Client: My nanobody covers a largely helical surface and a neighbouring strand on a DksA C4-type domain-containing protein from Chloroflexota.

Target: MGRWLSAEQVRAVAAVMRLFVEDDLANGVSPTRGLWCDACERVRPAPGFIRYEQRQVCNACATEYEIQRARGLVRSIKEYLTAIRARRNAERP

Starting binder: QVQLQESGGGSVQPGGSLTLSCAASGYTVRIYARGWFRQAPGKENEGVAAITSRKGRTTYADSVKGRFTISRDNAKDTVYLRMNSLKPEDTAIYYCASRVRDPDDGVYEMYWGQGTQVTVSS

In silico complex, binder last:
């Protein structure tokens, strides 16, 4: 079982990850440019995308991954992606 | 290869101050935001502070607001974390992290430094 983070700790991680979106926008990354997100398995807005090893994920998924990693629920991007796919399959009707 | 080098850690008494530095090297033309994360004994990483590469916008964890200040020196490619009014709960390994843009596709990779220990104890 992962370690419990306070709501403040979760917000702090999210705030740092959100600054990456702002930095991308200021550096000319177009919010209308789409990139494939390996976690969502769809095209997502490019600002805030992060590549972990050979996988790229949108800002929302990178934020969730960093929070789950901070909680000890996953140790790598590969573990995160495996868990998301397993959850998606279990939720199908 | 991008390298991040943290420095400035050490031991202080409660109420003391330290300034951490994070110098980036190993590339010539890239713009990236930098942040500080920390890992306390028996806990996972948590965000502390971050600063953008261009406009200098900042964010802080609520637990450090008013006590910590992040700043940067773009000429030296260095980011600083000034920590005042330190408390025992600030004890942690502090890591610098940065995004570095891949010039081929424009997607950023995360790079982490090796960490610097900060210990606050009476």
């Amino acid at each position: 079982m992962g370690r419990w983070l306070s709501a403040e700790q979760v917000r702090a991680v999210a705030a740092v990850m959100r600054l990456f979106v702002e930095d991308d926008l200021a550096n000319g990354v177009s919010p209308t440019r789409g990139l494939w997100c390996d976690a969502c398995e769809r095209v997502r807005p490019a600002p805030g995308f992060i590549r972990y090893e050979q996988r790229q994920v949108c800002n929302a998924c990178a934020t969730e991954y960093e929070i789950q990693r901070a909680r000890g629920l996953v140790r790598s991007i590969k573990e995160y992606l495996t868990a998301i796919r397993a959850r998606r399959n279990a939720e199908r009707p | 290869q991008v390298q991040l080098q943290e420095s400035g850690g050490g031991s202080v008494q409660p109420g003391g101050s330290l300034t951490l530095s994070c110098a980036a090297s190993g590339y010539t033309v890239r713009i990236y935001a930098r942040g500080w994360f920390r890992q306390a004994p028996g806990k996972e990483n948590e965000g502390v502070a971050a600063i953008t590469s261009r406009k200098g916008r900042t964010t802080y964890a609520d637990s450090v607001k008013g006590r910590f200040t992040i700043s940067r020196d773009n000429a030296k490619d260095t980011v600083y974390l000034r920590m005042n009014s330190l408390k025992p709960e600030d004890t942690a390994i502090y890591y610098c992290a940065s995004r570095v843009r891949d010039p081929d596709d424009g997607v950023y990779e995360m790079y982490w430094g090796q960490g610097t220990q900060v210990t606050v104890s009476s």

Consultant: Every structure and outcome here is predicted rather than measured. Numbering is sequential along each chain, not by an antibody scheme. Each candidate is compared with the template, the best design so far.

Client: What about R to H at position 99 with V to D at position 107, in CDR3?

Consultant: Binder R99 touches target F20 and I50 and forms a salt bridge with D24; binder V107 lies against target F49 and R51. Predicted binding is reduced, with no reliable placement. Either substitution may spoil nonpolar packing.

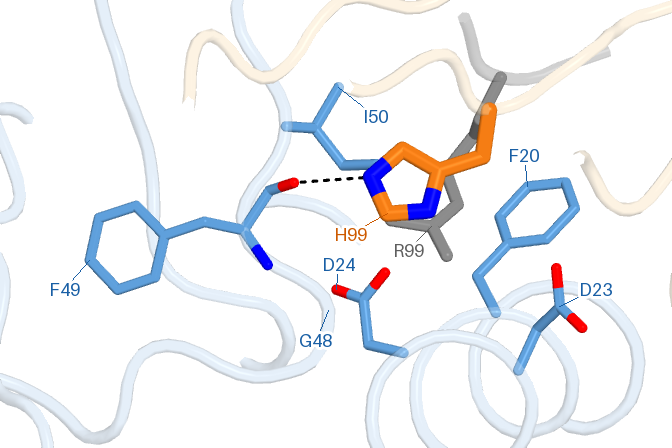
R to H at position 99 is shown near target F20 and D24, with the old side chain gray, the new orange and the target blue. These views use one predicted model apiece and draw its polar contacts as dashes; the description keeps to bonds found in a majority of the models.

Client: And R to S at position 99 with E to D at position 109?

Consultant: Alongside R99, this replaces the binder's E109, which pairs with target R51. The candidate comes out behind in the prediction and has no dependable pose. Shorter side chains may not reach their partners.

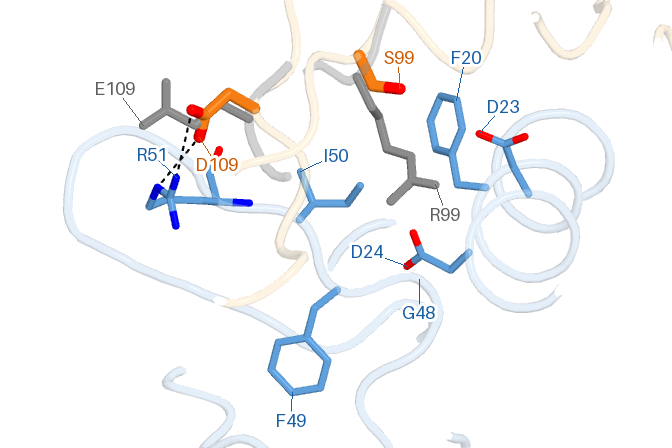
R to S at position 99 and E to D at position 109 appear with target F20, D24 and R51.

Client: A to G at position 33, with R to A at position 99?

Consultant: Binder A33, in CDR1, touches target D23 and shares target F20 with binder R99. The predicted effect is negative, and docking is uncertain. Trimming both plausibly uncovers that aromatic ring.

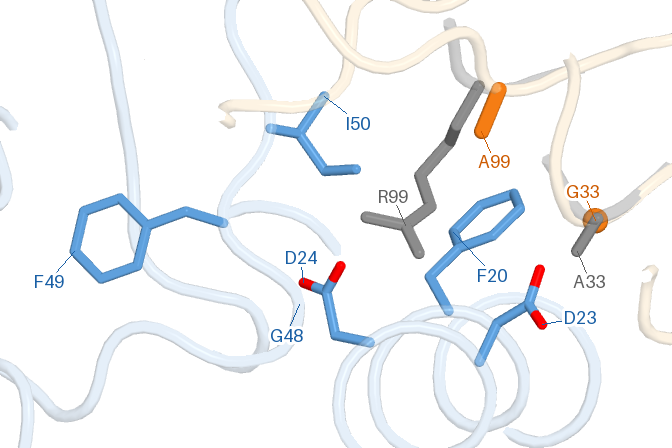
A to G at position 33 and R to A at position 99 appear near target F20 and D23.

Client: In CDR2, S to Y at position 53 and T to S at position 58?

Consultant: Binder S53 hydrogen-bonds to target D23 and N27, while binder T58 grazes target L19. The pair is predicted to be deleterious. No convincing complex emerges, perhaps because tyrosine crowds a tight polar site.

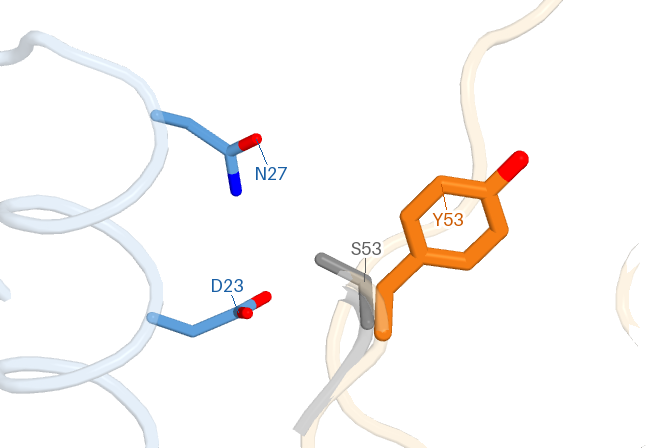
S to Y at position 53 is drawn with target D23 and N27.

Client: What does Y to A at position 108 do?

Consultant: Binder Y108, in CDR3, rests on target D24 and hydrogen-bonds to R51, backbone to backbone. Predicted binding is greatly improved, making this the template. Alanine keeps the backbone bond, and the binder gains contacts with target L19, A26 and N27. Removing the ring may let the loops settle better.

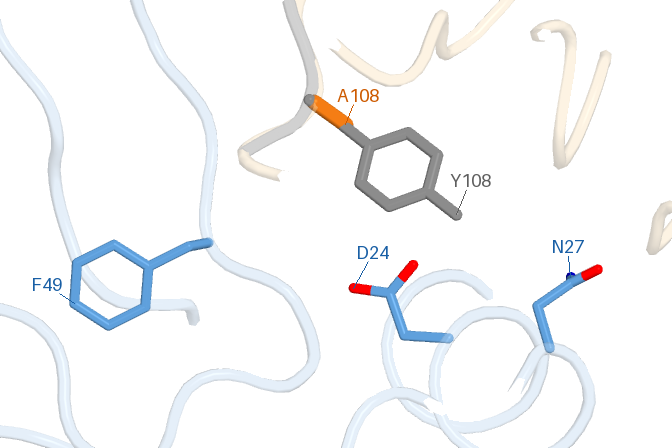
Y to A at position 108 is shown beside target D24, N27 and F49.

Client: How about T to N at position 52 with A to W at position 108?

Consultant: Binder T52, in CDR2, touches target L19 and D23; binder A108 supplies the backbone bond. Predicted binding is reduced. Tryptophan hydrogen-bonds to target D24, but the binder shifts and asparagine only skims D23 and A26. Either renewed bulk or lost threonine packing could be responsible.

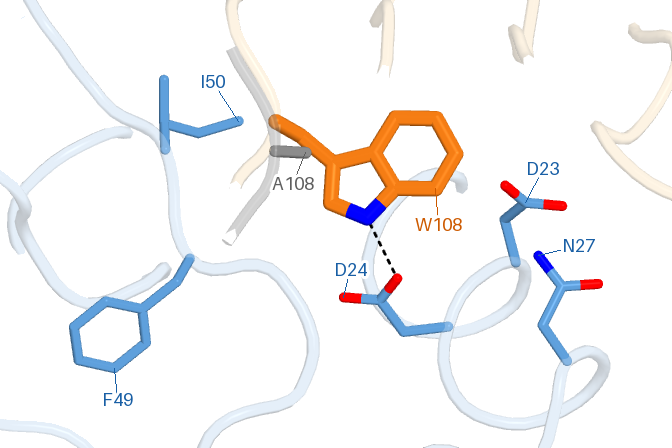
A to W at position 108 appears near target D24 and F49.

Client: Y to H at position 32, with A to P at position 108?

Consultant: Binder Y32, in CDR1, leans on target N27, and binder A108 bonds to target R51. This comes out behind in the prediction. Histidine adds a hydrogen bond to N27 and proline keeps the backbone bond, but binder D105 loses its bond to target R33. Proline may strain CDR3.

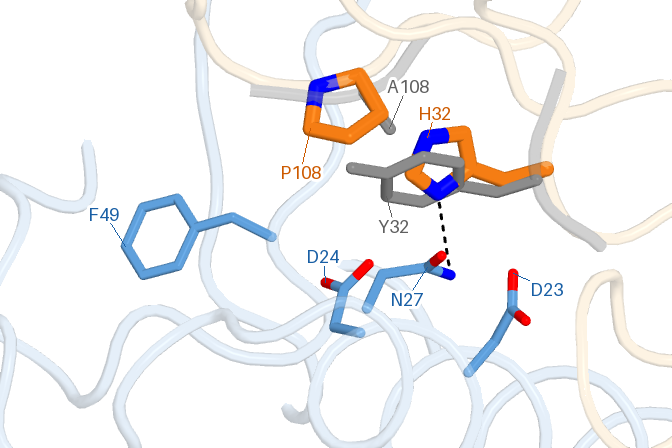
Y to H at position 32 and A to P at position 108 appear with target N27 and F49.

Client: And Y to H at position 32 with D to L at position 102?

Consultant: Binder Y32 meets target N27, while binder D102, in CDR3, pairs with target R51. The predicted effect is negative. Histidine still touches N27, but leucine finds no lasting partner. The lost salt bridge may matter, though histidine could contribute.

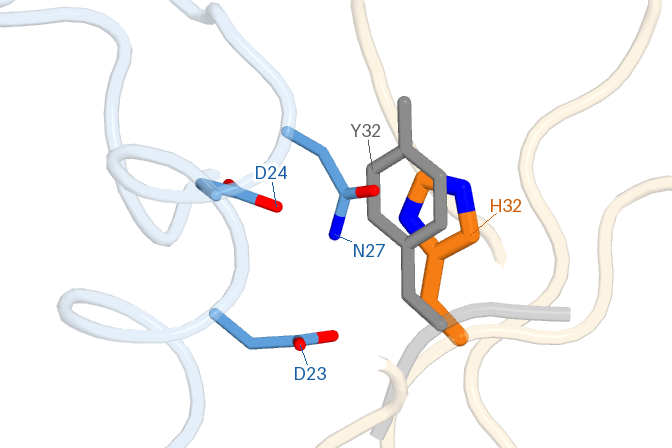
Y to H at position 32 is drawn with target D23, D24 and N27.

Client: R to K at position 54, with G to I at position 106?

Consultant: Binder R54, in CDR2, touches target A26 and N27; binder G106, in CDR3, has no consistent partner. Predicted binding is improved, and both substitutions enter the template. Lysine keeps those contacts, while isoleucine reaches target V29, R33 and L35. That largely hydrophobic packing may outweigh binder D102 losing its salt bridge, though neither substitution is isolated.

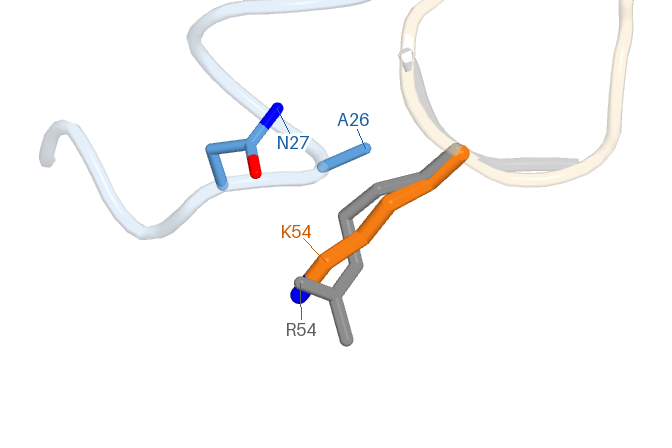
R to K at position 54 is shown beside target A26 and N27.

Client: What of R to Y at position 99 and E to S at position 109?

Consultant: Binder R99 now engages target F20, D24 and the F49 backbone; binder E109 rests on target R51. The combination is predicted to be deleterious. Tyrosine keeps arginine's partners and adds target I50, but serine scarcely reaches R51, which may be the cost.

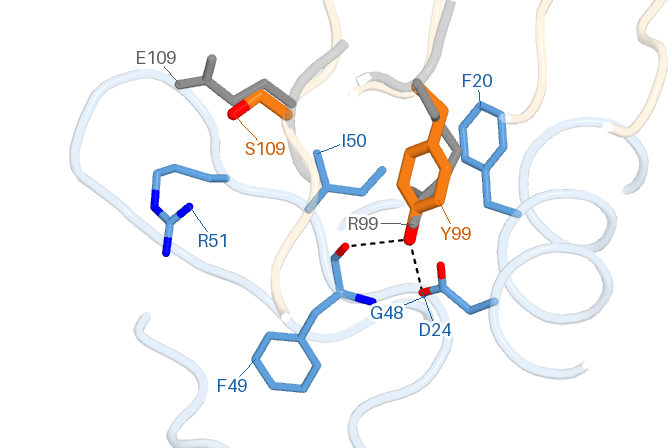
R to Y at position 99 and E to S at position 109 appear with target F20, D24 and R51.

Client: Y to S at position 32, with I to V at position 51?

Consultant: Binder Y32 covers target N27, and binder I51, in CDR2, brushes target L19. Predicted binding is reduced. Serine hydrogen-bonds to target D23 instead, while valine stays marginal. The new bond may not replace the ring's packing.

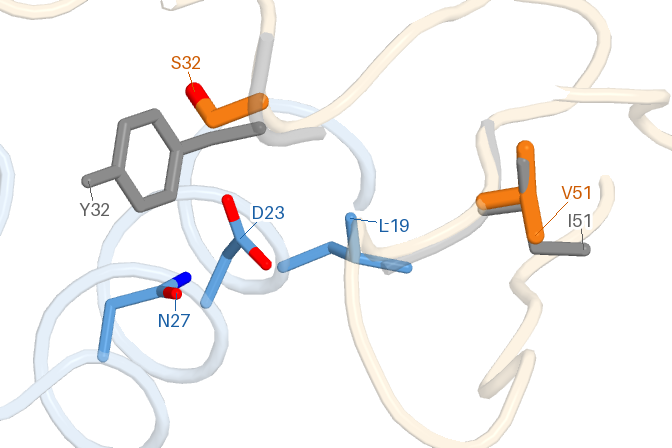
Y to S at position 32 and I to V at position 51 appear near target L19, D23 and N27.

Client: R to M at position 99, with A to S at position 108?

Consultant: Binder R99 contacts target F20, D24 and F49, and binder A108 bonds to target R51. The candidate comes out ahead in the prediction and becomes the template. Methionine lies against target F20 and I50; serine preserves the backbone bond. Arginine's salt bridge thus appears dispensable, perhaps because a flexible nonpolar chain suits this patch, although serine may share the credit.

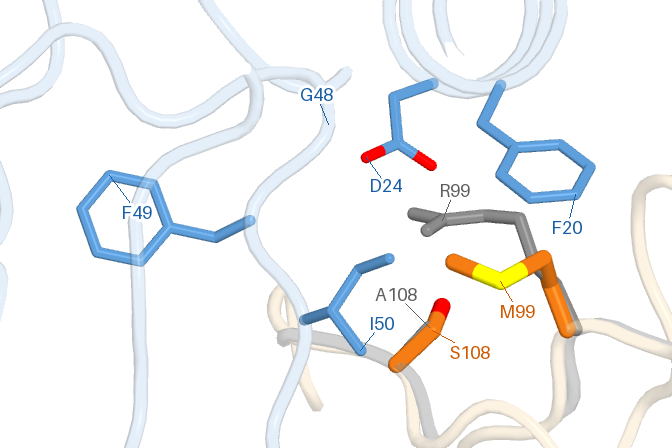
R to M at position 99 and A to S at position 108 appear with target F20, D24 and I50.

Client: Then M to T at position 99 and S to P at position 108?

Consultant: Binder M99 spans target F20 and I50, with binder S108 bonded to target R51. The predicted effect is strongly negative. Threonine misses I50, while proline retains the bond. Shorter reach and a stiffer loop may both hurt.

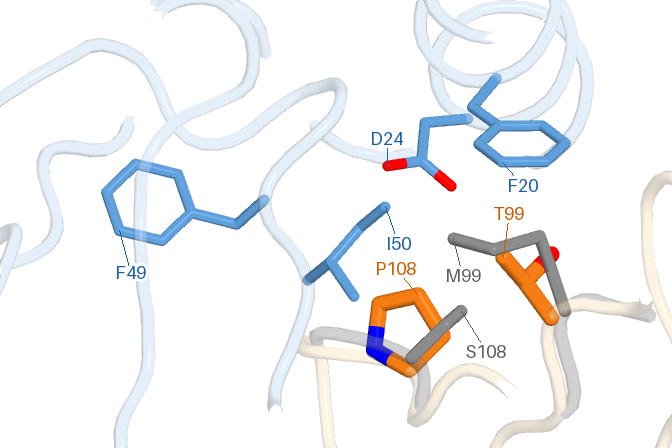
M to T at position 99 and S to P at position 108 are drawn with target F20 and I50.

Client: What about M to T at position 110?

Consultant: Binder M110, in CDR3, sits against target F20. Predicted binding is sharply reduced, with no trustworthy arrangement. As the only substitution, it suggests that a long hydrophobic side chain matters here.

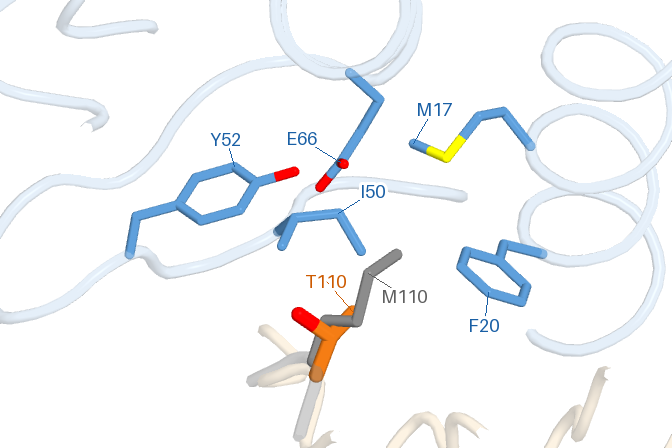
M to T at position 110 is shown near target F20, I50 and Y52.

Client: Y to H at position 32 together with T to N at position 52?

Consultant: Binder Y32 touches target N27; binder T52 touches target L19 and D23. This comes out far behind in the prediction. Both new residues hydrogen-bond to target D23, while binder A33 and S53 lose bonds to it. They may displace a better network.

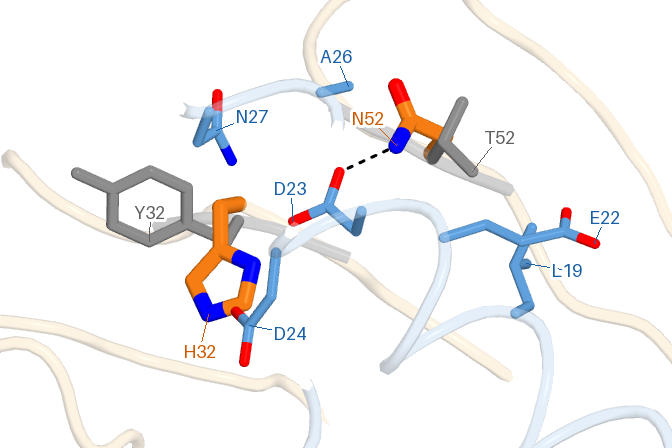
Y to H at position 32 and T to N at position 52 appear with target L19, D23 and N27.

Client: And T to K at position 52 with D to W at position 105?

Consultant: Binder T52 sits on target L19 and D23, and binder D105, in CDR3, pairs with target R51. The candidate is predicted to be highly deleterious, and its placement is unresolved. Crowding by lysine or the lost charge pair could explain it.

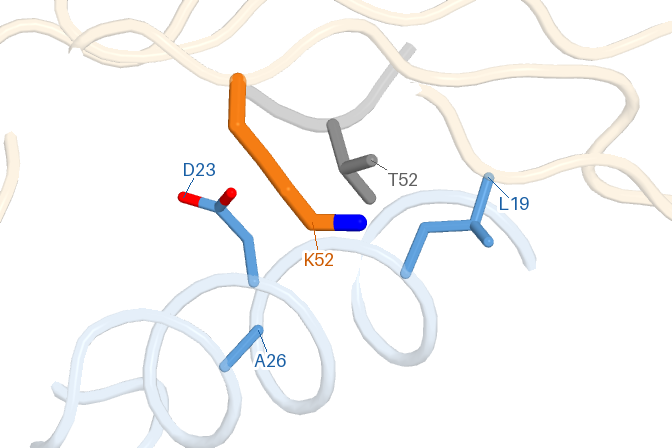
T to K at position 52 is drawn beside target L19, D23 and A26.

Client: Which design is best overall?

Consultant: The template carrying K54, M99, I106 and S108, which comes out far ahead of the start in the prediction, with a confidently modelled interface.

Its sequence: QVQLQESGGGSVQPGGSLTLSCAASGYTVRIYARGWFRQAPGKENEGVAAITSKKGRTTYADSVKGRFTISRDNAKDTVYLRMNSLKPEDTAIYYCASMVRDPDDIVSEMYWGQGTQVTVSS

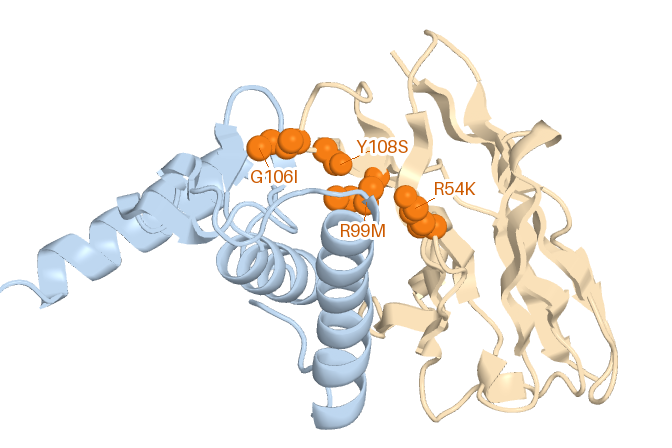
The final complex shows the target in pale blue, the binder in pale orange and the substituted side chains as orange spheres.

Client: What does this target want from a binder?

Consultant: The predictions favor hydrophobic cover: binder M99 and M110 on target F20, binder V107 on target F49 and I50, and binder I106 on target V29 and L35. Binder F37, A50 and T59 cover target V16, though no candidate varies them.

They also favor keeping compact binder residues A33, T52 and S53 around target D23, binder Y32 against target N27, and acidic binder D105 and E109 beside target R51. Alanine or serine suits position 108, where the backbone does the bonding.

They disfavor threonine at 110 and bulky rings at 108. Judging from paired substitutions, they also disfavor short side chains at 99, proline at 108 and new polar groups competing for target D23.